Designing an antibody against a Par3/HAL N-terminal domain-containing protein

The target is a Par3/HAL N-terminal domain-containing protein from Protostomia, or possibly one domain of it: MKVSVRVRGEWLAVPCRDGRQTVRWLGEEALRRYMKLKPSSFLDGRTEKVYQVRKTRGGAIIDGDDIIRNVLDDNEFLSVGTCRAITEKQTRAPP

The starting binder is an antibody Fv, a pair of heavy-chain and light-chain variable domains: VH: EVQLVESGGGLVKPGGSLRLSCAASGFTFSNFYMHWVRQTPEKRLEWVATIDEDGDETYFPDSVKGRFTISRDNAKNSLYLQMNSLRAEDTAVYYCARDQFAGFGDADGGMDVWGQGTTVTVSS VL: DIVMTQTPLSLSVTPGQPASISCKSSQRHLGDYMLLLVNWYLQKPGQSPQLLIYYTSNRESGVPDRFSGSGSGTDFTLKISRVEAEDVGVYYCMQDRLHKLTFGGGTKVEIK

The site lies mostly on the target's strands and loops. Light-chain CDR-L1 runs alongside target E10 to A13, while heavy-chain CDR-H3 reaches target R6, R8 and the surface around R54 and S79. Both chains meet target R57. Numbering is sequential along each chain shown.

All structures and outcomes here come from computation, not experiment. Each round makes a few replacements together in the running best and is compared with it.

What is the predicted effect on binding of heavy-chain D56G with light-chain Y33F and Y54H? Decline, and a steep one. In the starting design, light-chain Y33 lies against target A13, P15 and R33, light-chain Y54 rests on target R57, and heavy-chain D56 only grazes target R92. The altered tyrosines are the likelier culprits, but the variant cannot be placed reliably enough to tell.

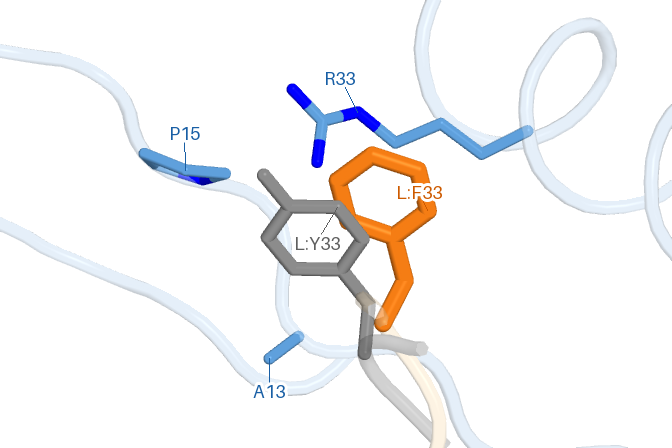
Light-chain Y33F near target A13, P15 and R33, with the old side chain gray, the new one orange and target residues blue. In every panel, a dashed line is a polar contact in that particular model; the description keeps to bonds found in a majority of the models.

Is heavy-chain D106G with light-chain L37A and H99A worth synthesizing for tighter binding? No, it is predicted to bind worse. Heavy-chain D106 hydrogen-bonds to the backbone of target R8 and G9, light-chain L37 covers target W11 and F77, and light-chain H99 touches target G9. Trimming all three plausibly removes useful contact, though the resulting pose is uncertain.

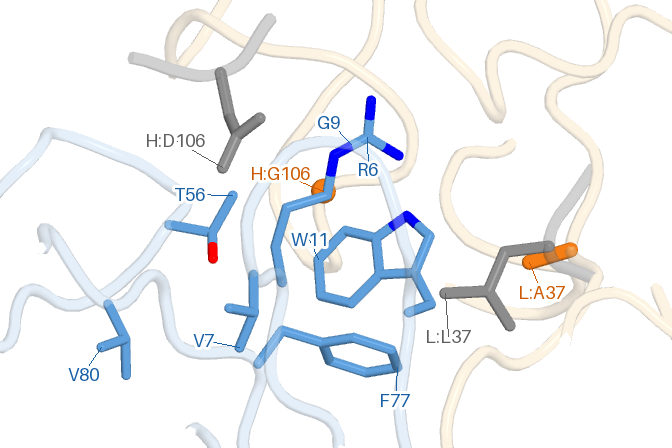
Heavy-chain D106G and light-chain L37A, overlaid on the earlier pose near target R6, G9, W11 and F77.

Do light-chain E60Q and R97N make a weaker binder? Yes, a far weaker one in the prediction. Light-chain E60 forms a salt bridge with target R57, as light-chain R97 does with target E10. Neutral amides cannot reproduce either charge pair, which may be why no dependable complex emerges.

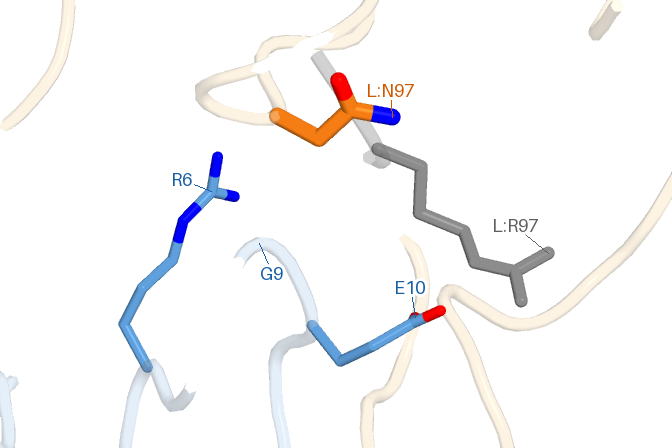
Light-chain R97N, overlaid on the earlier pose near target R6, G9 and E10.

Would light-chain L35W and Y55L hurt the binder's grip? Yes, the modelled grip weakens sharply, with no clear binding pose. Light-chain L35 pairs its backbone with target W11 and nestles among S4, L12 and A13, where tryptophan may be too bulky. Light-chain Y55 in CDR-L2 also gives up a ring spanning target W11, T56, R57 and F77.

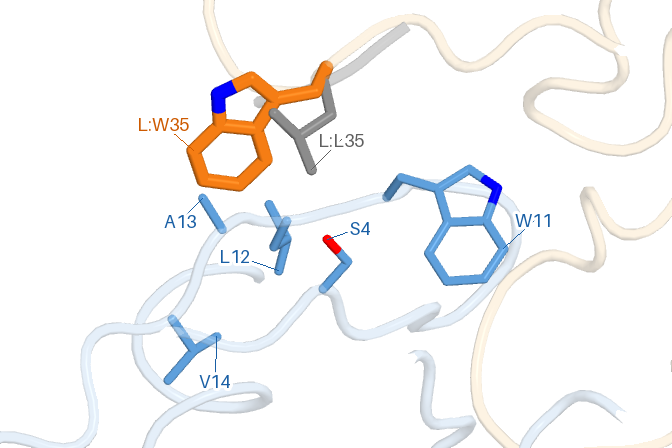
Light-chain L35W, overlaid on the earlier pose near target S4, W11, L12 and A13.

Would heavy-chain D106E with light-chain L35I help or hurt? Help, the prediction says, and this becomes the running best. The longer heavy-chain glutamate keeps the hydrogen bonds to target R8 and G9 and adds a salt bridge to R6. Light-chain I35 preserves the backbone bond to target W11 but leaves A13, and light-chain H99 slips off target G9. The new bridge is an appealing explanation, although the isoleucine may contribute.

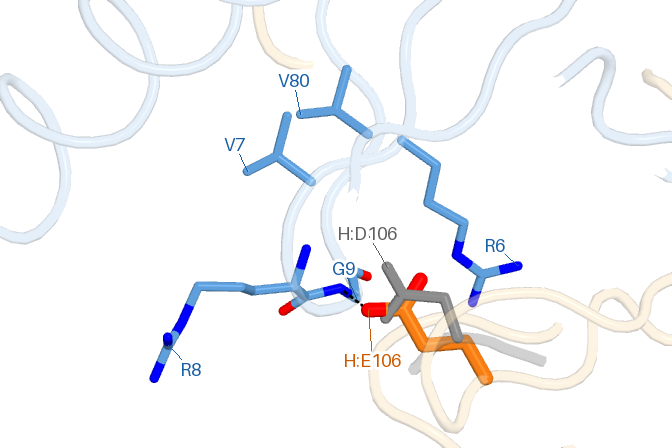
Heavy-chain D106E beside target R6, R8 and G9.

Could heavy-chain G103S with light-chain E60R give a tighter hold? No, the computed hold is much looser, and the pose is unresolved. Reversing the charge of light-chain E60 would turn its attraction to target R57 into repulsion. Heavy-chain G103 has no consistent target contact, though glycine may help its loop bend.

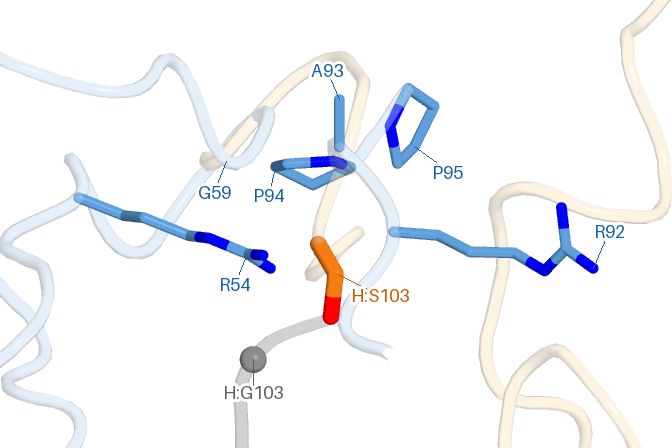
Heavy-chain G103S, overlaid on the earlier pose near target R54, G59 and R92.

What verdict describes predicted binding after heavy-chain E106H and light-chain Y55M? Decline, by a wide margin. Histidine cannot supply glutamate's negative charge to target R6, and methionine lacks the flat ring that lies against target W11 and F77. Either loss could matter, but the new contacts cannot be read with confidence.

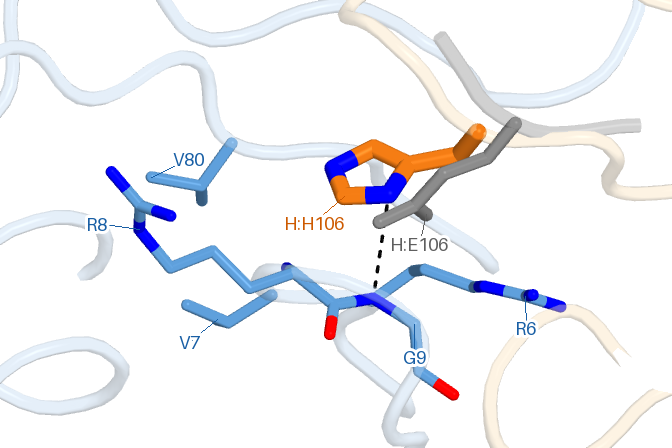
Heavy-chain E106H beside target R6, R8 and G9.

If tighter binding is the goal, are heavy-chain Q100T and F101I worth making? Probably not; predicted binding looks about the same, so the running best stays. Threonine leans on target R57 as glutamine does, while isoleucine keeps phenylalanine's contact with target T56 and drops S79. These CDR-H3 positions seem to tolerate some trimming in this setting.

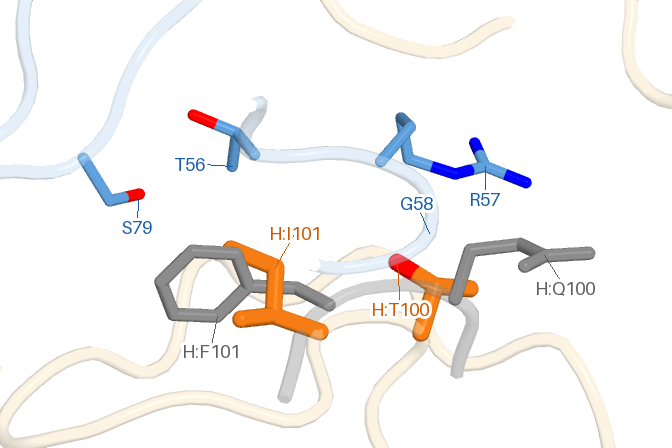
Heavy-chain Q100T and F101I near target T56, R57 and S79.

Might heavy-chain F101R with light-chain Y33H weaken the binder? Yes, it is expected to be far weaker. Heavy-chain F101 sits on target T56 and S79, so arginine would bring positive charge to an arginine-rich surface. Light-chain H33 would offer target R33 a smaller ring. Both explanations are tentative without a trustworthy pose.

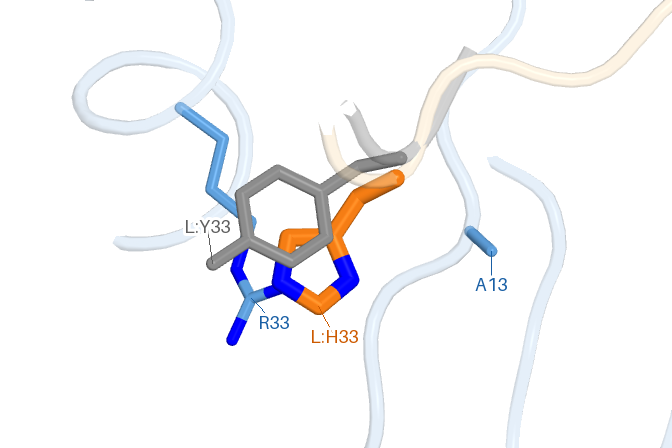
Light-chain Y33H beside target A13 and R33.

Would the grip suffer from heavy-chain N31Y and light-chain I35Q? Yes, predicted binding weakens. Heavy-chain N31 in CDR-H1 touches target P95, whereas tyrosine finds no lasting partner. Light-chain Q35 keeps the backbone bond to target W11 and even adds a hydrogen bond to S4. That bond may not repay the cost of taking a polar amide out of water.

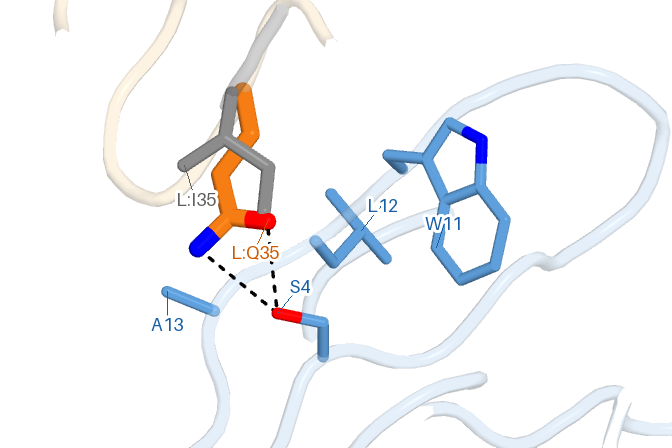
Light-chain I35Q among target S4, W11, L12 and A13.

Do light-chain Y54R and Y55L help or hurt the interaction? They hurt it badly in the model, leaving no convincing placement. Both tyrosines, the first a framework residue, lie against target R57. Removing their rings and setting another arginine beside it probably costs packing and adds repulsion.

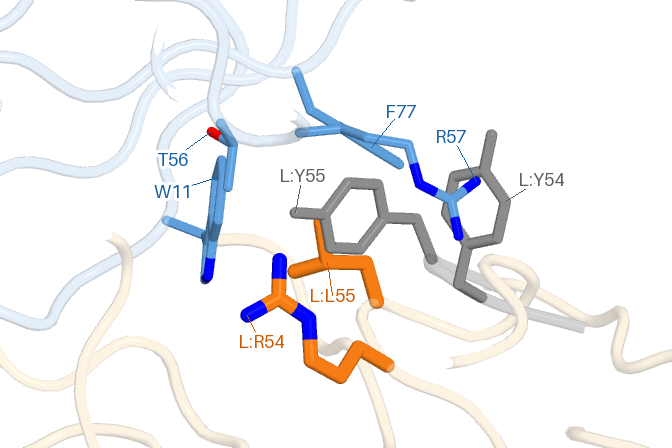
Light-chain Y54R and Y55L near target W11, T56, R57 and F77.

Could light-chain Y33L and I35A tighten the hold? No, a far looser hold is predicted. The original residues make backbone hydrogen bonds to target A13 and W11, and also touch target R33, S4 and L12. Smaller side chains may support that backbone pairing poorly, though the variant's geometry remains unclear.

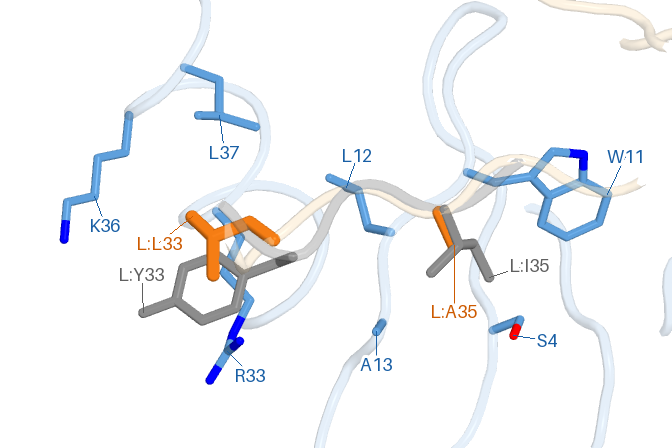
Light-chain Y33L and I35A near target S4, W11, A13 and R33.

What do light-chain Y33D and Y55L mean for predicted binding? Decline. Light-chain D33 keeps the backbone bond to target A13 and gains a salt bridge with R33, and some packing appears elsewhere. Light-chain L55 still touches target W11 and F77 but no longer reaches T56 or R57. Losing the two rings seems to outweigh the gains.

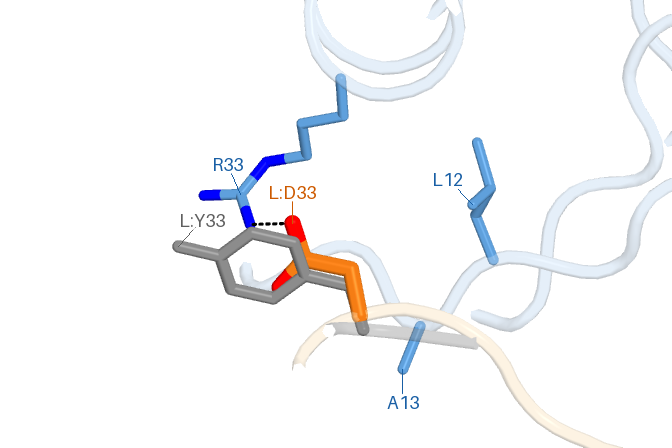
Light-chain Y33D beside target L12, A13 and R33.

Does the variant with heavy-chain Q100E and E106Y merit synthesis? Likely yes: it is predicted to bind better and becomes the running best. Heavy-chain E100 stays against target R57, adding a salt bridge to it and a backbone bond with G58. Heavy-chain Y106 still touches target R8 and G9 but gives up the hydrogen bonds and the bridge to R6. Heavy-chain D108 now pairs with that arginine, which may cushion the loss.

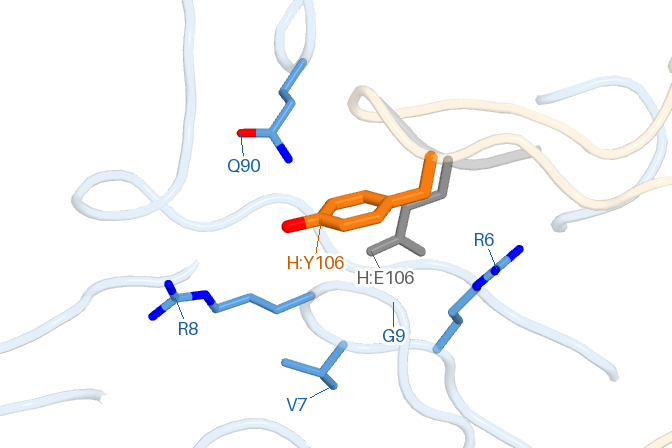
Heavy-chain E106Y near target R6, R8, G9 and Q90.

Is the binder weaker with heavy-chain Y106E plus light-chain G31Y and D96V? Not weaker; it is predicted to be stronger, in fact, and all three are carried forward. Heavy-chain E106 recovers its bridge to target R6 and its bonds to R8 and G9. Light-chain Y31 settles against target L37, which glycine hardly reaches, and light-chain V96 brushes target W11, where aspartate has no stable contact.

Nearby, heavy-chain D108 gains a hydrogen bond to target W11 and light-chain Y33 gains one to the backbone of target R33. Light-chain R97 loses its bridge to target E10 but escapes the like charge of K38. No single replacement can claim the credit.

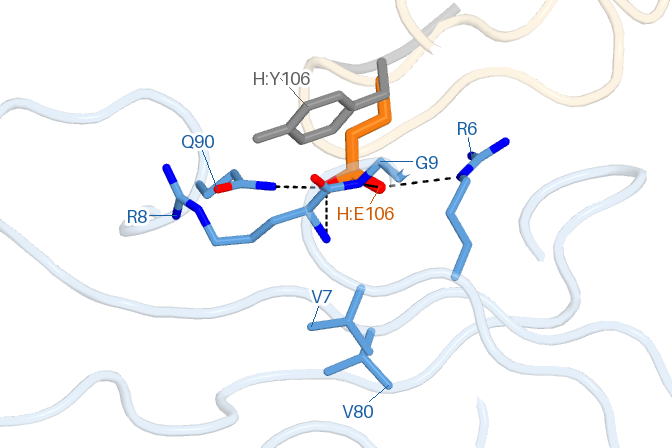
Heavy-chain Y106E near target R6, R8, G9 and V80.

Would heavy-chain E106D with light-chain N58K hurt the grip? Yes, binding is expected to weaken. Heavy-chain D106 retains the salt bridge to target R6 but loses its backbone bond there and its packing against G9. Light-chain K58 lies on target F77, which asparagine only skims. Hydrogen bonds elsewhere are both lost and gained, so the contacts do not clearly explain the result.

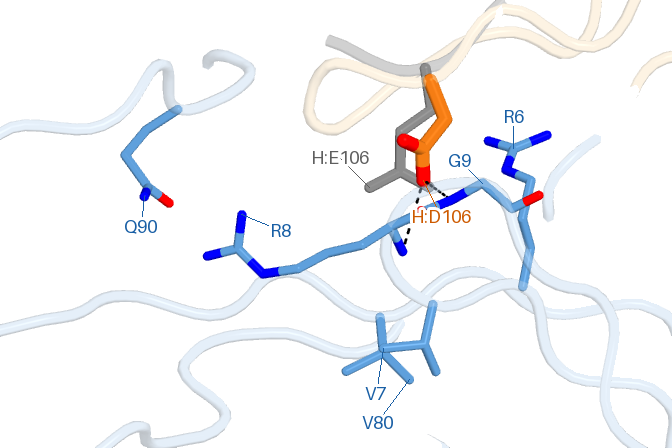
Heavy-chain E106D near target R6, R8 and G9.

Would heavy-chain F101W and F104N with light-chain L37K help or hurt? Hurt, and severely, by the prediction. Heavy-chain F104 spreads across target Y51, Q52, R54 and S79 to G81; asparagine covers much less, despite bonding to the S79 backbone. Heavy-chain W101 adds contact with target T56 but loses a backbone bond to R6. Light-chain K37 hydrogen-bonds to target S4 while putting a charge beside W11 and F77. Poorer hydrophobic packing is a plausible cause.

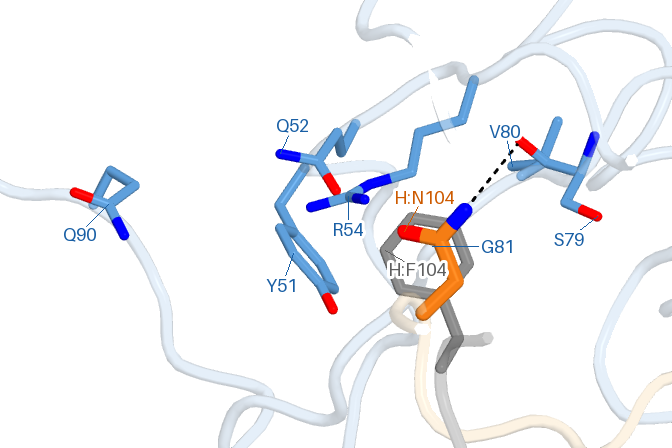
Heavy-chain F104N among target Y51, Q52, R54, S79 and G81.

Could heavy-chain E100S and F101T make the binder hold more tightly? No, the modelled hold is far looser. Serine hydrogen-bonds to target R57 but forfeits the salt bridge and the backbone bond with G58. Threonine keeps a backbone bond to target R6 but lacks phenylalanine's contact with R57. Both replacements withdraw from the same arginine, which probably contributes to the drop.

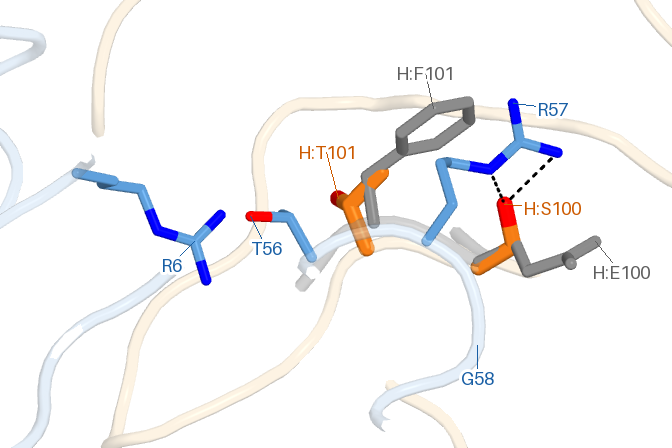
Heavy-chain E100S and F101T near target R6, T56, R57 and G58.

The best design overall carries heavy-chain Q100E and D106E with light-chain G31Y, L35I and D96V. Its modelled interface is confident, and it is predicted to bind far better than the start: VH: EVQLVESGGGLVKPGGSLRLSCAASGFTFSNFYMHWVRQTPEKRLEWVATIDEDGDETYFPDSVKGRFTISRDNAKNSLYLQMNSLRAEDTAVYYCARDEFAGFGEADGGMDVWGQGTTVTVSS VL: DIVMTQTPLSLSVTPGQPASISCKSSQRHLYDYMILLVNWYLQKPGQSPQLLIYYTSNRESGVPDRFSGSGSGTDFTLKISRVEAEDVGVYYCMQVRLHKLTFGGGTKVEIK

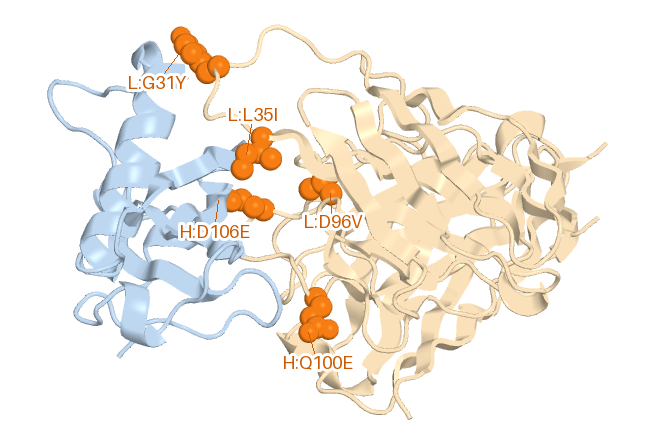
The final complex, with the target pale blue, the binder pale orange and side chains that differ from the start as orange spheres.

The predictions favor acidic side chains facing the target's arginines: heavy-chain E100 and light-chain E60 at target R57, and heavy-chain E106 and D108 at target R6. Glutamate looks preferable to aspartate at heavy-chain 106, though tyrosine also appears in an improved design. Heavy-chain D52 and E53 pair with target K89 but are untested.

They also favor aromatic and nonpolar packing: heavy-chain F104 on the patch around target R54, light-chain Y54 on target R57, and light-chain L37 and Y55 over target W11 and F77. Heavy-chain 101 seems to suit phenylalanine or isoleucine. In CDR-L1, light-chain Y33 and a mid-sized hydrophobe such as I35 maintain backbone pairing with the target strand, while light-chain Y31 covers target L37 on the helix.

Because replacements always come in groups, these preferences are inferences. With that caution, the predictions argue against positive charge near target R57, against stripping away the broadly packed rings, and against a tiny, polar or very bulky side chain at light-chain 35.